# Changes to a minibinder against TcrA

Target, the transcriptional regulatory protein TcrA from Planctomycetia (possibly a single domain of it): MTQIFSPSTLLLVDDEPHIVSLLSTLIKRSFSDRIRLEVMTDPRQALARIEEGGLDILLTDLQMPLVSGLDLLRAARRRSIATEVIFLTGQSTQEALLEALENGASDYLLKPVNDHQQFVELIEQYHARQNRWRQALGDTWRRRKAPSETAL

Starting binder, 78 residues: MSWEEVEELYSKVQNIIEFLQKLKLSEENEKKLEELVEQLIDIIENADGKSPEEIYKEFMKIREELRELVKEVLKEKQ

The two are predicted to dock like this:
Amino acid sequence: MTQIFSPSTLLLVDDEPHIVSLLSTLIKRSFSDRIRLEVMTDPRQALARIEEGGLDILLTDLQMPLVSGLDLLRAARRRSIATEVIFLTGQSTQEALLEALENGASDYLLKPVNDHQQFVELIEQYHARQNRWRQALGDTWRRRKAPSETAL
Amino acid sequence: MSWEEVEELYSKVQNIIEFLQKLKLSEENEKKLEELVEQLIDIIENADGKSPEEIYKEFMKIREELRELVKEVLKEKQ
């Protein structure tokens, strides 16, 4: 049976236009319709978007004024334990990165993103993890609709 | 000090361990992580009768060593 997937929804949050432009281009070229890309440069908008739900992957700058990447991480975790949160970090922000990891960040990327293939492979890993979650839930949902004696 | 604070610290320790376990670590760093995990297990297995303050102090030691290990791993990646 051919699987029908909804795309992974990825929110990219970074207030540097050059980073947003580069990463958006890489994601669109490599994933096309497999990733539904949303882009925001205002972390307050990002926070409101996260609270709406439906995000599979959050890729966010770690240090932003007023609403930090840690604030976004906490909001994402309140909405769904399955949302993968990846931080972009560019400097001697080791304490902020350590705090993010302690609070459940899934991964990180160093800026500048010079290795485009490495970036694409990282996003592919997390996209694949989301599809495995969807398959597991789909299989469970189909089993519940079958008569109870057929559930295993 | 409360058991909630102890549990919060334990969660942070687990999160760092889970992150490190996703990575390909050098042989030296893999051994360091294994030792820290064993120490964490020992703390839990010997927790009966200890106060929250005692357990918190033991977890804090593990947390600091894990934070240092992350720093070392980050230097190796770049």

The site combined a helical stretch of the target, Gln94 to Asn103, with the loop and strand that follow, Gly104 to Leu110. The binder faced it with helices 1 and 3. All structures and outcomes here were computed, and no affinity was measured.

## Helix 1 around the target's Glu102

The first step changed binder asparagine 15 to serine. Asn15 had hydrogen-bonded to the backbone of target Glu102 and rested against that residue and Gly104. The change weakened predicted affinity. Serine kept both interactions with Glu102 but left Gly104, the pose shifted, and binder Leu74 lost target Leu97. The shorter side chain may have seated helix 1 less well.

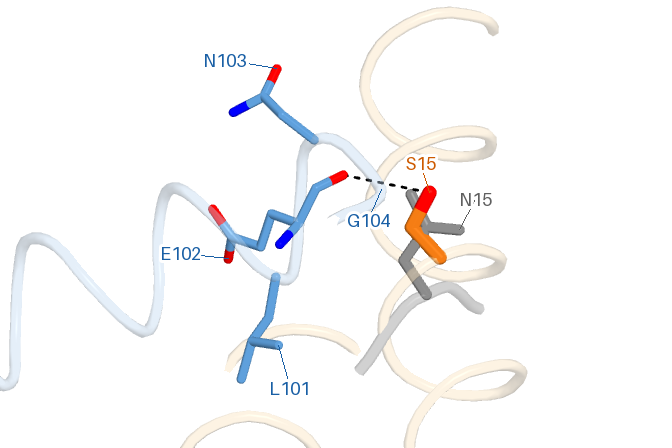
Asparagine 15 to serine near target Glu102 and Gly104, with the old side chain gray, the new one orange and target residues blue. The close-ups each come from a single predicted structure, whose polar contacts are dashed; only those that persist from model to model count as bonds in the text.

The next step changed binder lysine 12, which lay against target Glu102, to isoleucine. With this change, predicted affinity fell sharply, and no reliable pose emerged. A branched hydrocarbon was probably a poor replacement for a flexible, positive side chain beside a carboxylate.

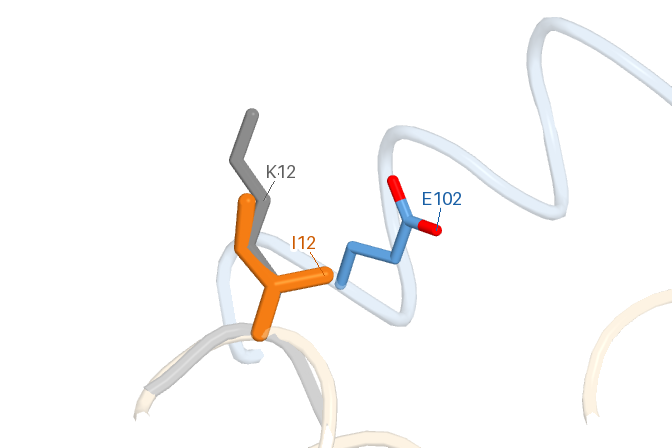
Lysine 12 to isoleucine near target Glu102, laid onto the earlier pose.

## Helix 3 and its partners across the interface

Four binder changes came together: arginine 63 to methionine, arginine 67 to phenylalanine, lysine 71 to arginine and lysine 77 to histidine. Both arginines had formed salt bridges with target Glu102, and Arg67 also reached Glu95 and Leu98. Lys71 had touched target Gln94 and Leu98, while Lys77 grazed Tyr108. Modelled binding was severely impaired, and the binder could not be placed with confidence. Removing the salt bridges was a plausible cause, though no change was isolated.

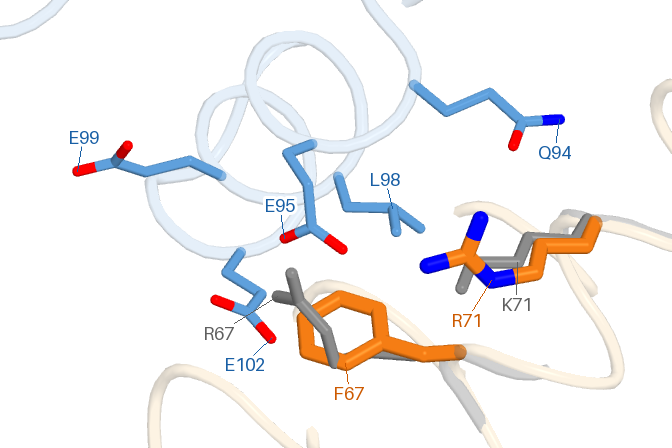
Arginine 67 to phenylalanine and lysine 71 to arginine near target Glu95, Leu98 and Glu102, laid onto the earlier pose.

Binder leucine 74, in contact with target Leu97 and Tyr108, was changed to isoleucine. The variant was predicted to outperform the starting binder and became the best design so far. The pose shifted, and Ile74 touched only Tyr108. Its different branching may have fitted the aromatic ring better, but the contacts alone did not explain the gain.

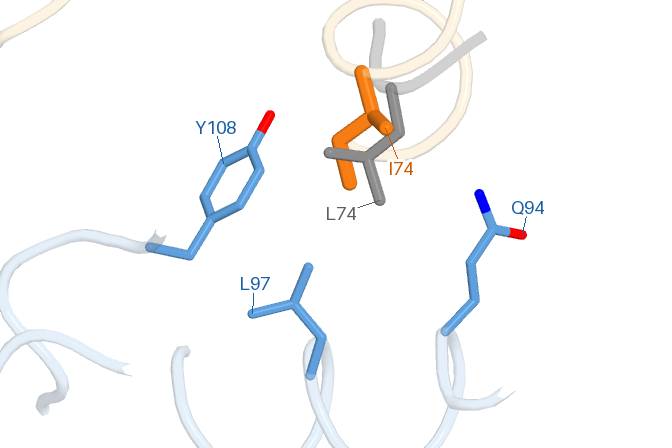
Leucine 74 to isoleucine near target Leu97 and Tyr108.

The next step combined asparagine 15 to methionine, arginine 67 to tyrosine, valine 70 to tyrosine and lysine 71 to asparagine. Binder Asn15 had bonded to the backbone of target Glu102. The other three had flanked target Leu98, with Arg67 bridging to Glu95 and Glu102, and Lys71 to Glu95. The result was a large loss of predicted affinity, with no dependable pose. Lost polar interactions or crowding by the new rings could have been responsible.

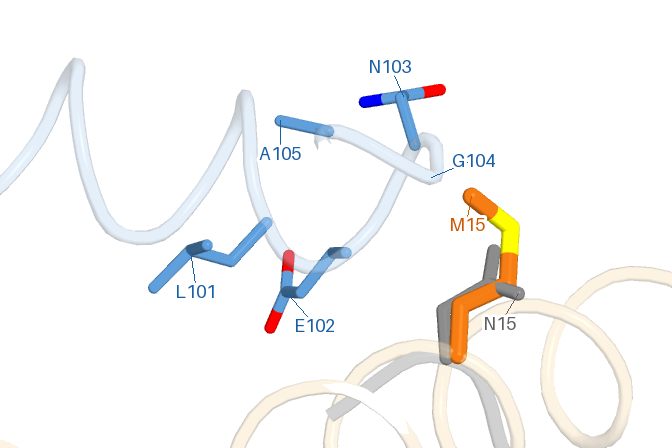
Asparagine 15 to methionine near target Glu102 and Gly104, laid onto the earlier pose.

Binder isoleucine 74, resting on target Tyr108, was changed to arginine. This greatly weakened predicted affinity. The pose moved, and Arg74 met target Leu97 instead of Tyr108. A long, charged side chain probably suited this hydrophobic patch less well than leucine or isoleucine.

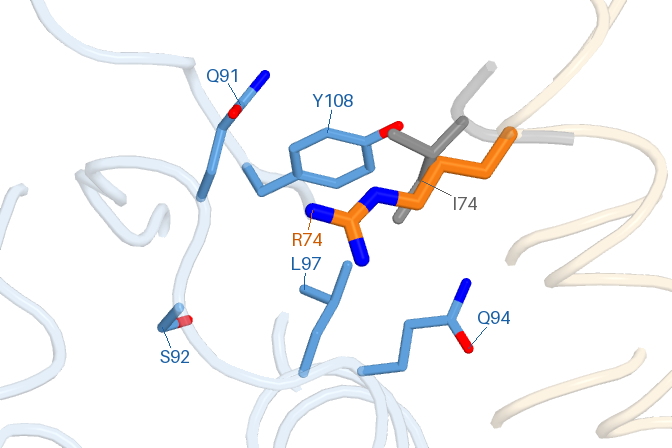
Isoleucine 74 to arginine near target Leu97 and Tyr108.

## Helix 1 along the target's helix and strand

One step changed glutamate 4 to alanine, phenylalanine 19 to valine, glutamate 53 to aspartate and lysine 71 to glutamate. Binder Glu4 and Glu53 had no lasting target contacts. Phe19 had spanned target Leu101, Asp107 and Tyr108, and Lys71 had paired with Glu95 and touched Leu98. Expected affinity dropped steeply, and the placement became uncertain. Reversing the charge beside target Glu95 may have contributed, as may the loss of the ring.

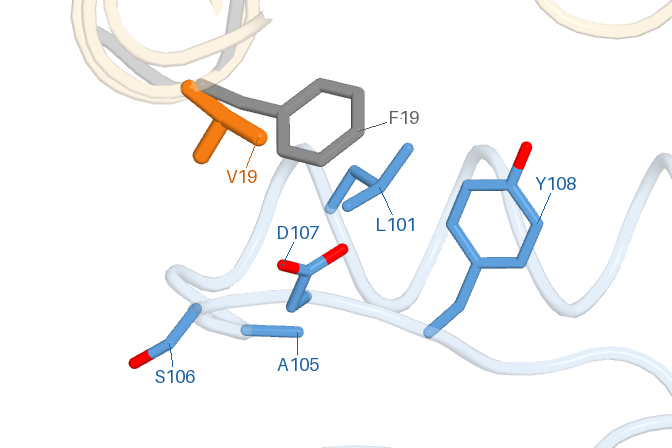
Phenylalanine 19 to valine near target Leu101, Asp107 and Tyr108, laid onto the earlier pose.

Phenylalanine 19 to valine was then tried alone, replacing the binder ring that reached target Leu101, Asp107 and Tyr108. Predicted binding was impaired, though less than with the combined changes. Val19 retained only Leu101, which likely left the target's strand poorly covered in this design.

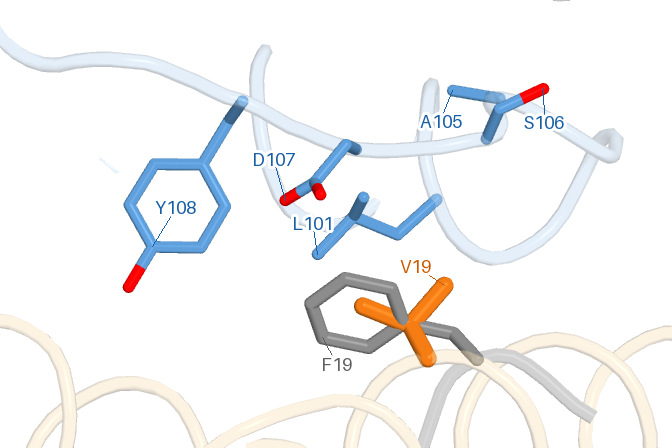
Phenylalanine 19 to valine near target Leu101, Asp107 and Tyr108.

The same binder residue, with the same three partners, underwent another change, phenylalanine 19 to isoleucine. The best design so far remained much the better predicted binder. Ile19 also reached only target Leu101, again suggesting a cost for leaving the strand. The contacts did not explain why it fared worse than valine.

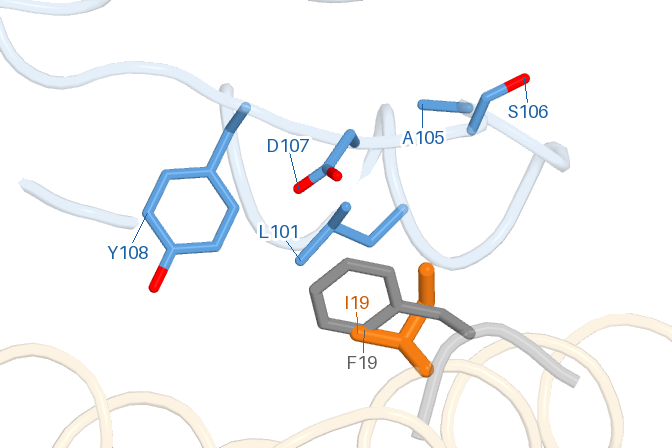
Phenylalanine 19 to isoleucine near target Leu101, Asp107 and Tyr108.

Binder lysine 12, alongside target Glu102, was changed to arginine. Predicted affinity came out about level, and lysine stayed. Arg12 kept the contact and formed salt bridges with target Glu99 and Glu102. Either long, positive side chain seemed suitable, and the cost of displacing water may have offset the new bridges.

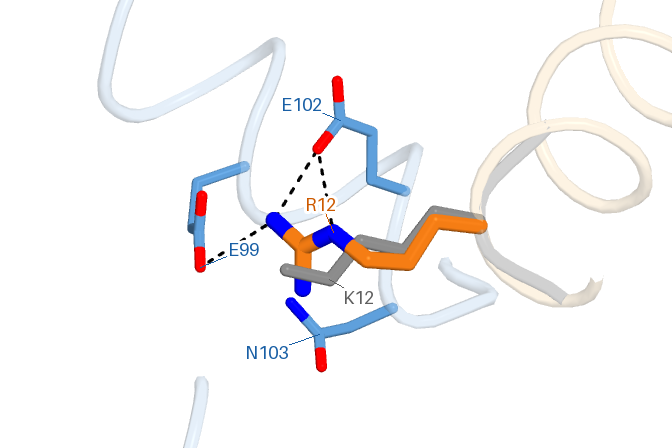
Lysine 12 to arginine near target Glu99 and Glu102, with the old binder laid onto the new pose.

Binder phenylalanine 19, still against target Leu101, Asp107 and Tyr108, was changed to tyrosine. This left predicted affinity essentially as it was, and the change was not kept. Tyr19 preserved all three contacts, and binder Ile74 picked up target Leu97. The ring apparently did the same job with or without a hydroxyl.

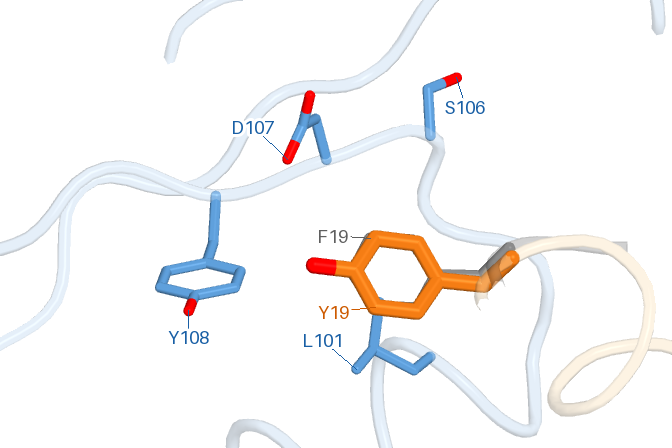
Phenylalanine 19 to tyrosine near target Leu101, Asp107 and Tyr108.

Lysine 12 to isoleucine came up again, now with Ile74 in the binder and Lys12 still touching target Glu102. Computed affinity fell a long way, with no trustworthy pose. Together with the arginine result, this suggested a preference for a long, positive side chain here.

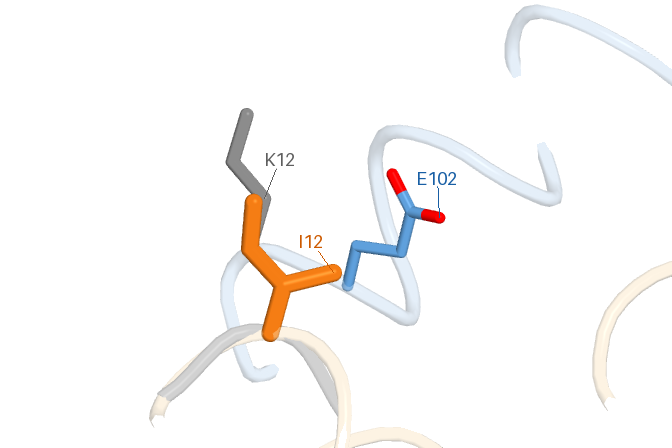
Lysine 12 to isoleucine beside target Glu102, laid onto the earlier pose.

The next step joined isoleucine 16 to serine, phenylalanine 19 to proline, arginine 63 to glutamine and valine 70 to tryptophan. Binder Ile16 had touched target Leu101 and Glu102, and Phe19 had reached Leu101, Asp107 and Tyr108. Arg63 had bridged to target Glu102, and Val70 had met Leu98. Modelled binding was badly impaired, and no convincing pose was found. Proline could have disrupted helix 1, but the other changes removed hydrophobic surface, removed a charge or added bulk, so the cause stayed open.

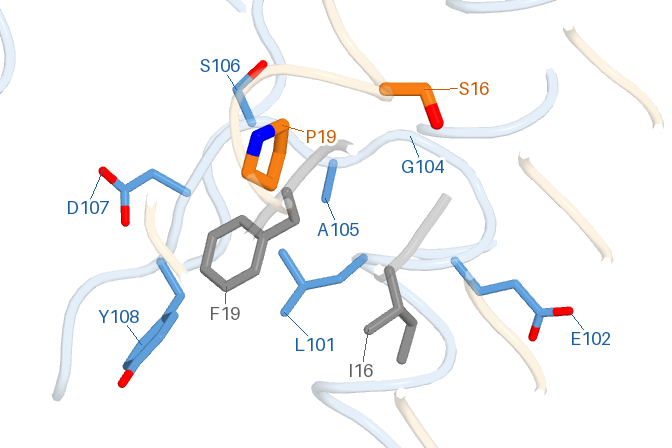
Phenylalanine 19 to proline and isoleucine 16 to serine near target Leu101, Glu102 and Tyr108.

## Helix 1 and the adjoining loop

Another step changed lysine 22 to arginine, leucine 23 to arginine, aspartate 42 to glutamate and lysine 77 to glutamine. Binder Lys22 had hydrogen-bonded to the backbone of target Ser106, and Lys77 had brushed Tyr108. Leu23, in the loop, and Asp42, in helix 2, had no persistent target contacts. The variant was predicted to bind better than the best design so far, and all four changes were carried forward.

Binder Arg23 formed a salt bridge with target Asp107. Arg22 kept the Ser106 bond, though close to the like charge of target Arg129. Glu42 stayed off the interface, and Gln77 only skimmed Tyr108. The new bridge was a plausible contributor, but no variant tested it alone.

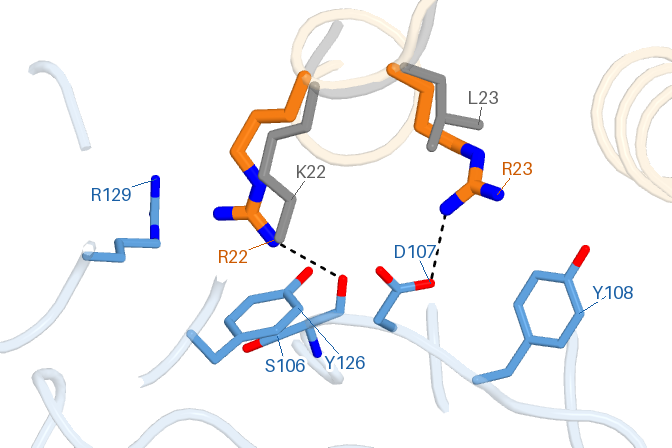
Lysine 22 to arginine and leucine 23 to arginine near target Ser106, Asp107 and Arg129.

Binder isoleucine 16, against target Leu101 and Glu102, was changed to leucine. Predicted affinity was roughly at parity, and isoleucine stayed. Leu16 touched the same residues, suggesting that either branching pattern fitted.

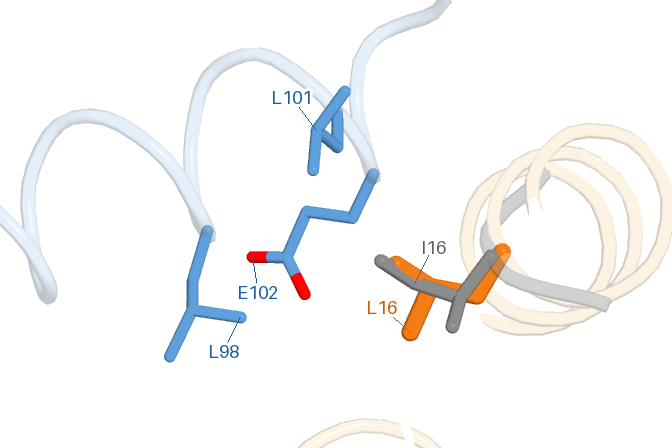
Isoleucine 16 to leucine near target Leu101 and Glu102.

Phenylalanine 19 to valine returned, in a binder now carrying Arg22 and Arg23. The ring had still been touching target Leu101, Asp107 and Tyr108. The change improved predicted affinity, giving a new best design so far.

Val19 again met only target Leu101, and binder Gln78 lost target Leu110. However, binder Arg22 gained a hydrogen bond to target Tyr126, while Arg23 settled against target Tyr108 and bonded to its backbone. The smaller residue may have made room for Arg23 to cover the strand, a substitute that the earlier valine and isoleucine variants lacked.

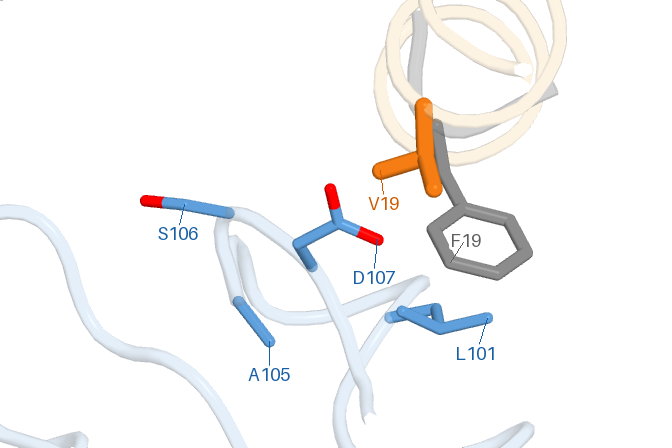
Phenylalanine 19 to valine near target Leu101 and Asp107, with the old binder laid onto the new pose.

Binder asparagine 15, touching target Glu102 and bonded to its backbone, was changed to aspartate. Predicted affinity fell heavily. Asp15 touched Glu102 and Gly104, and its hydrogen bond moved to the Gly104 backbone. Aspartate lacks the amide's hydrogen donor, and its charge was probably unwelcome beside a glutamate.

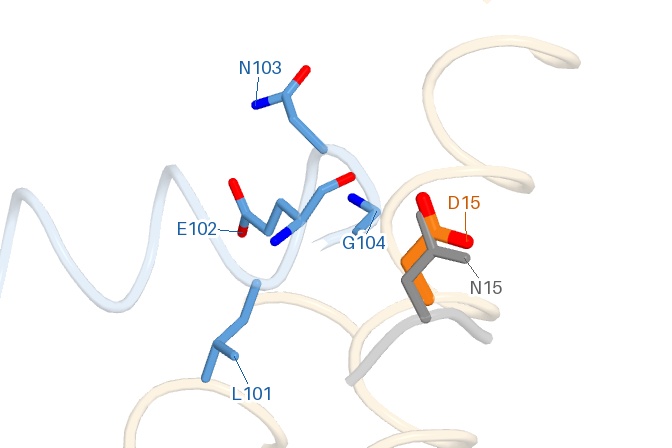
Asparagine 15 to aspartate near target Glu102 and Gly104.

## The resulting interface

The best design overall had a confidently modelled interface and was predicted to bind far better than the start. It carried Val19, Arg22, Arg23, Glu42, Ile74 and Gln77.

Final sequence: MSWEEVEELYSKVQNIIEVLQRRKLSEENEKKLEELVEQLIEIIENADGKSPEEIYKEFMKIREELRELVKEVIKEQQ

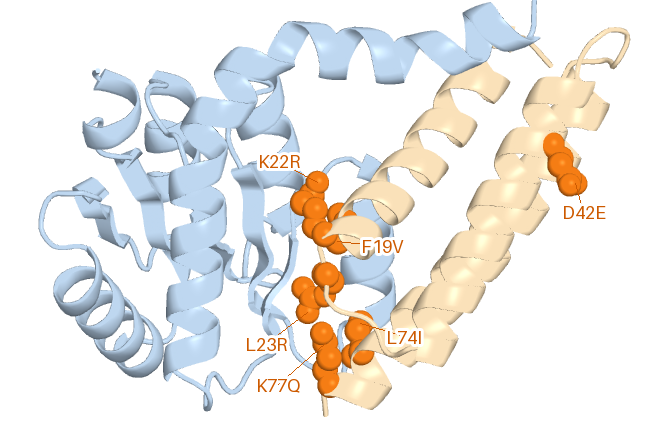
The whole final complex, with the target pale blue, the binder pale orange and side chains that differ from the start as orange spheres.

Around target Glu102, the predictions favored lysine or arginine at binder position 12 and asparagine at 15. Binder Arg63, Arg67 and Lys71 supplied salt bridges to target Glu102 and Glu95 and appeared worth retaining, although they were only changed in groups. Against target Leu98 and Leu101, the favored design held compact hydrophobic residues: isoleucine or leucine at 16, and valine at 70, which was also never varied alone.

Along the target's strand, the predictions favored isoleucine at binder position 74 and coverage of target Asp107 and Tyr108. An aromatic ring at 19 could provide that coverage, but valine did better once Arg22 and Arg23 were present. The predictions argued against isoleucine at 12, serine or aspartate at 15, arginine at 74, and shrinking residue 19 without a neighbor able to take over its strand contacts.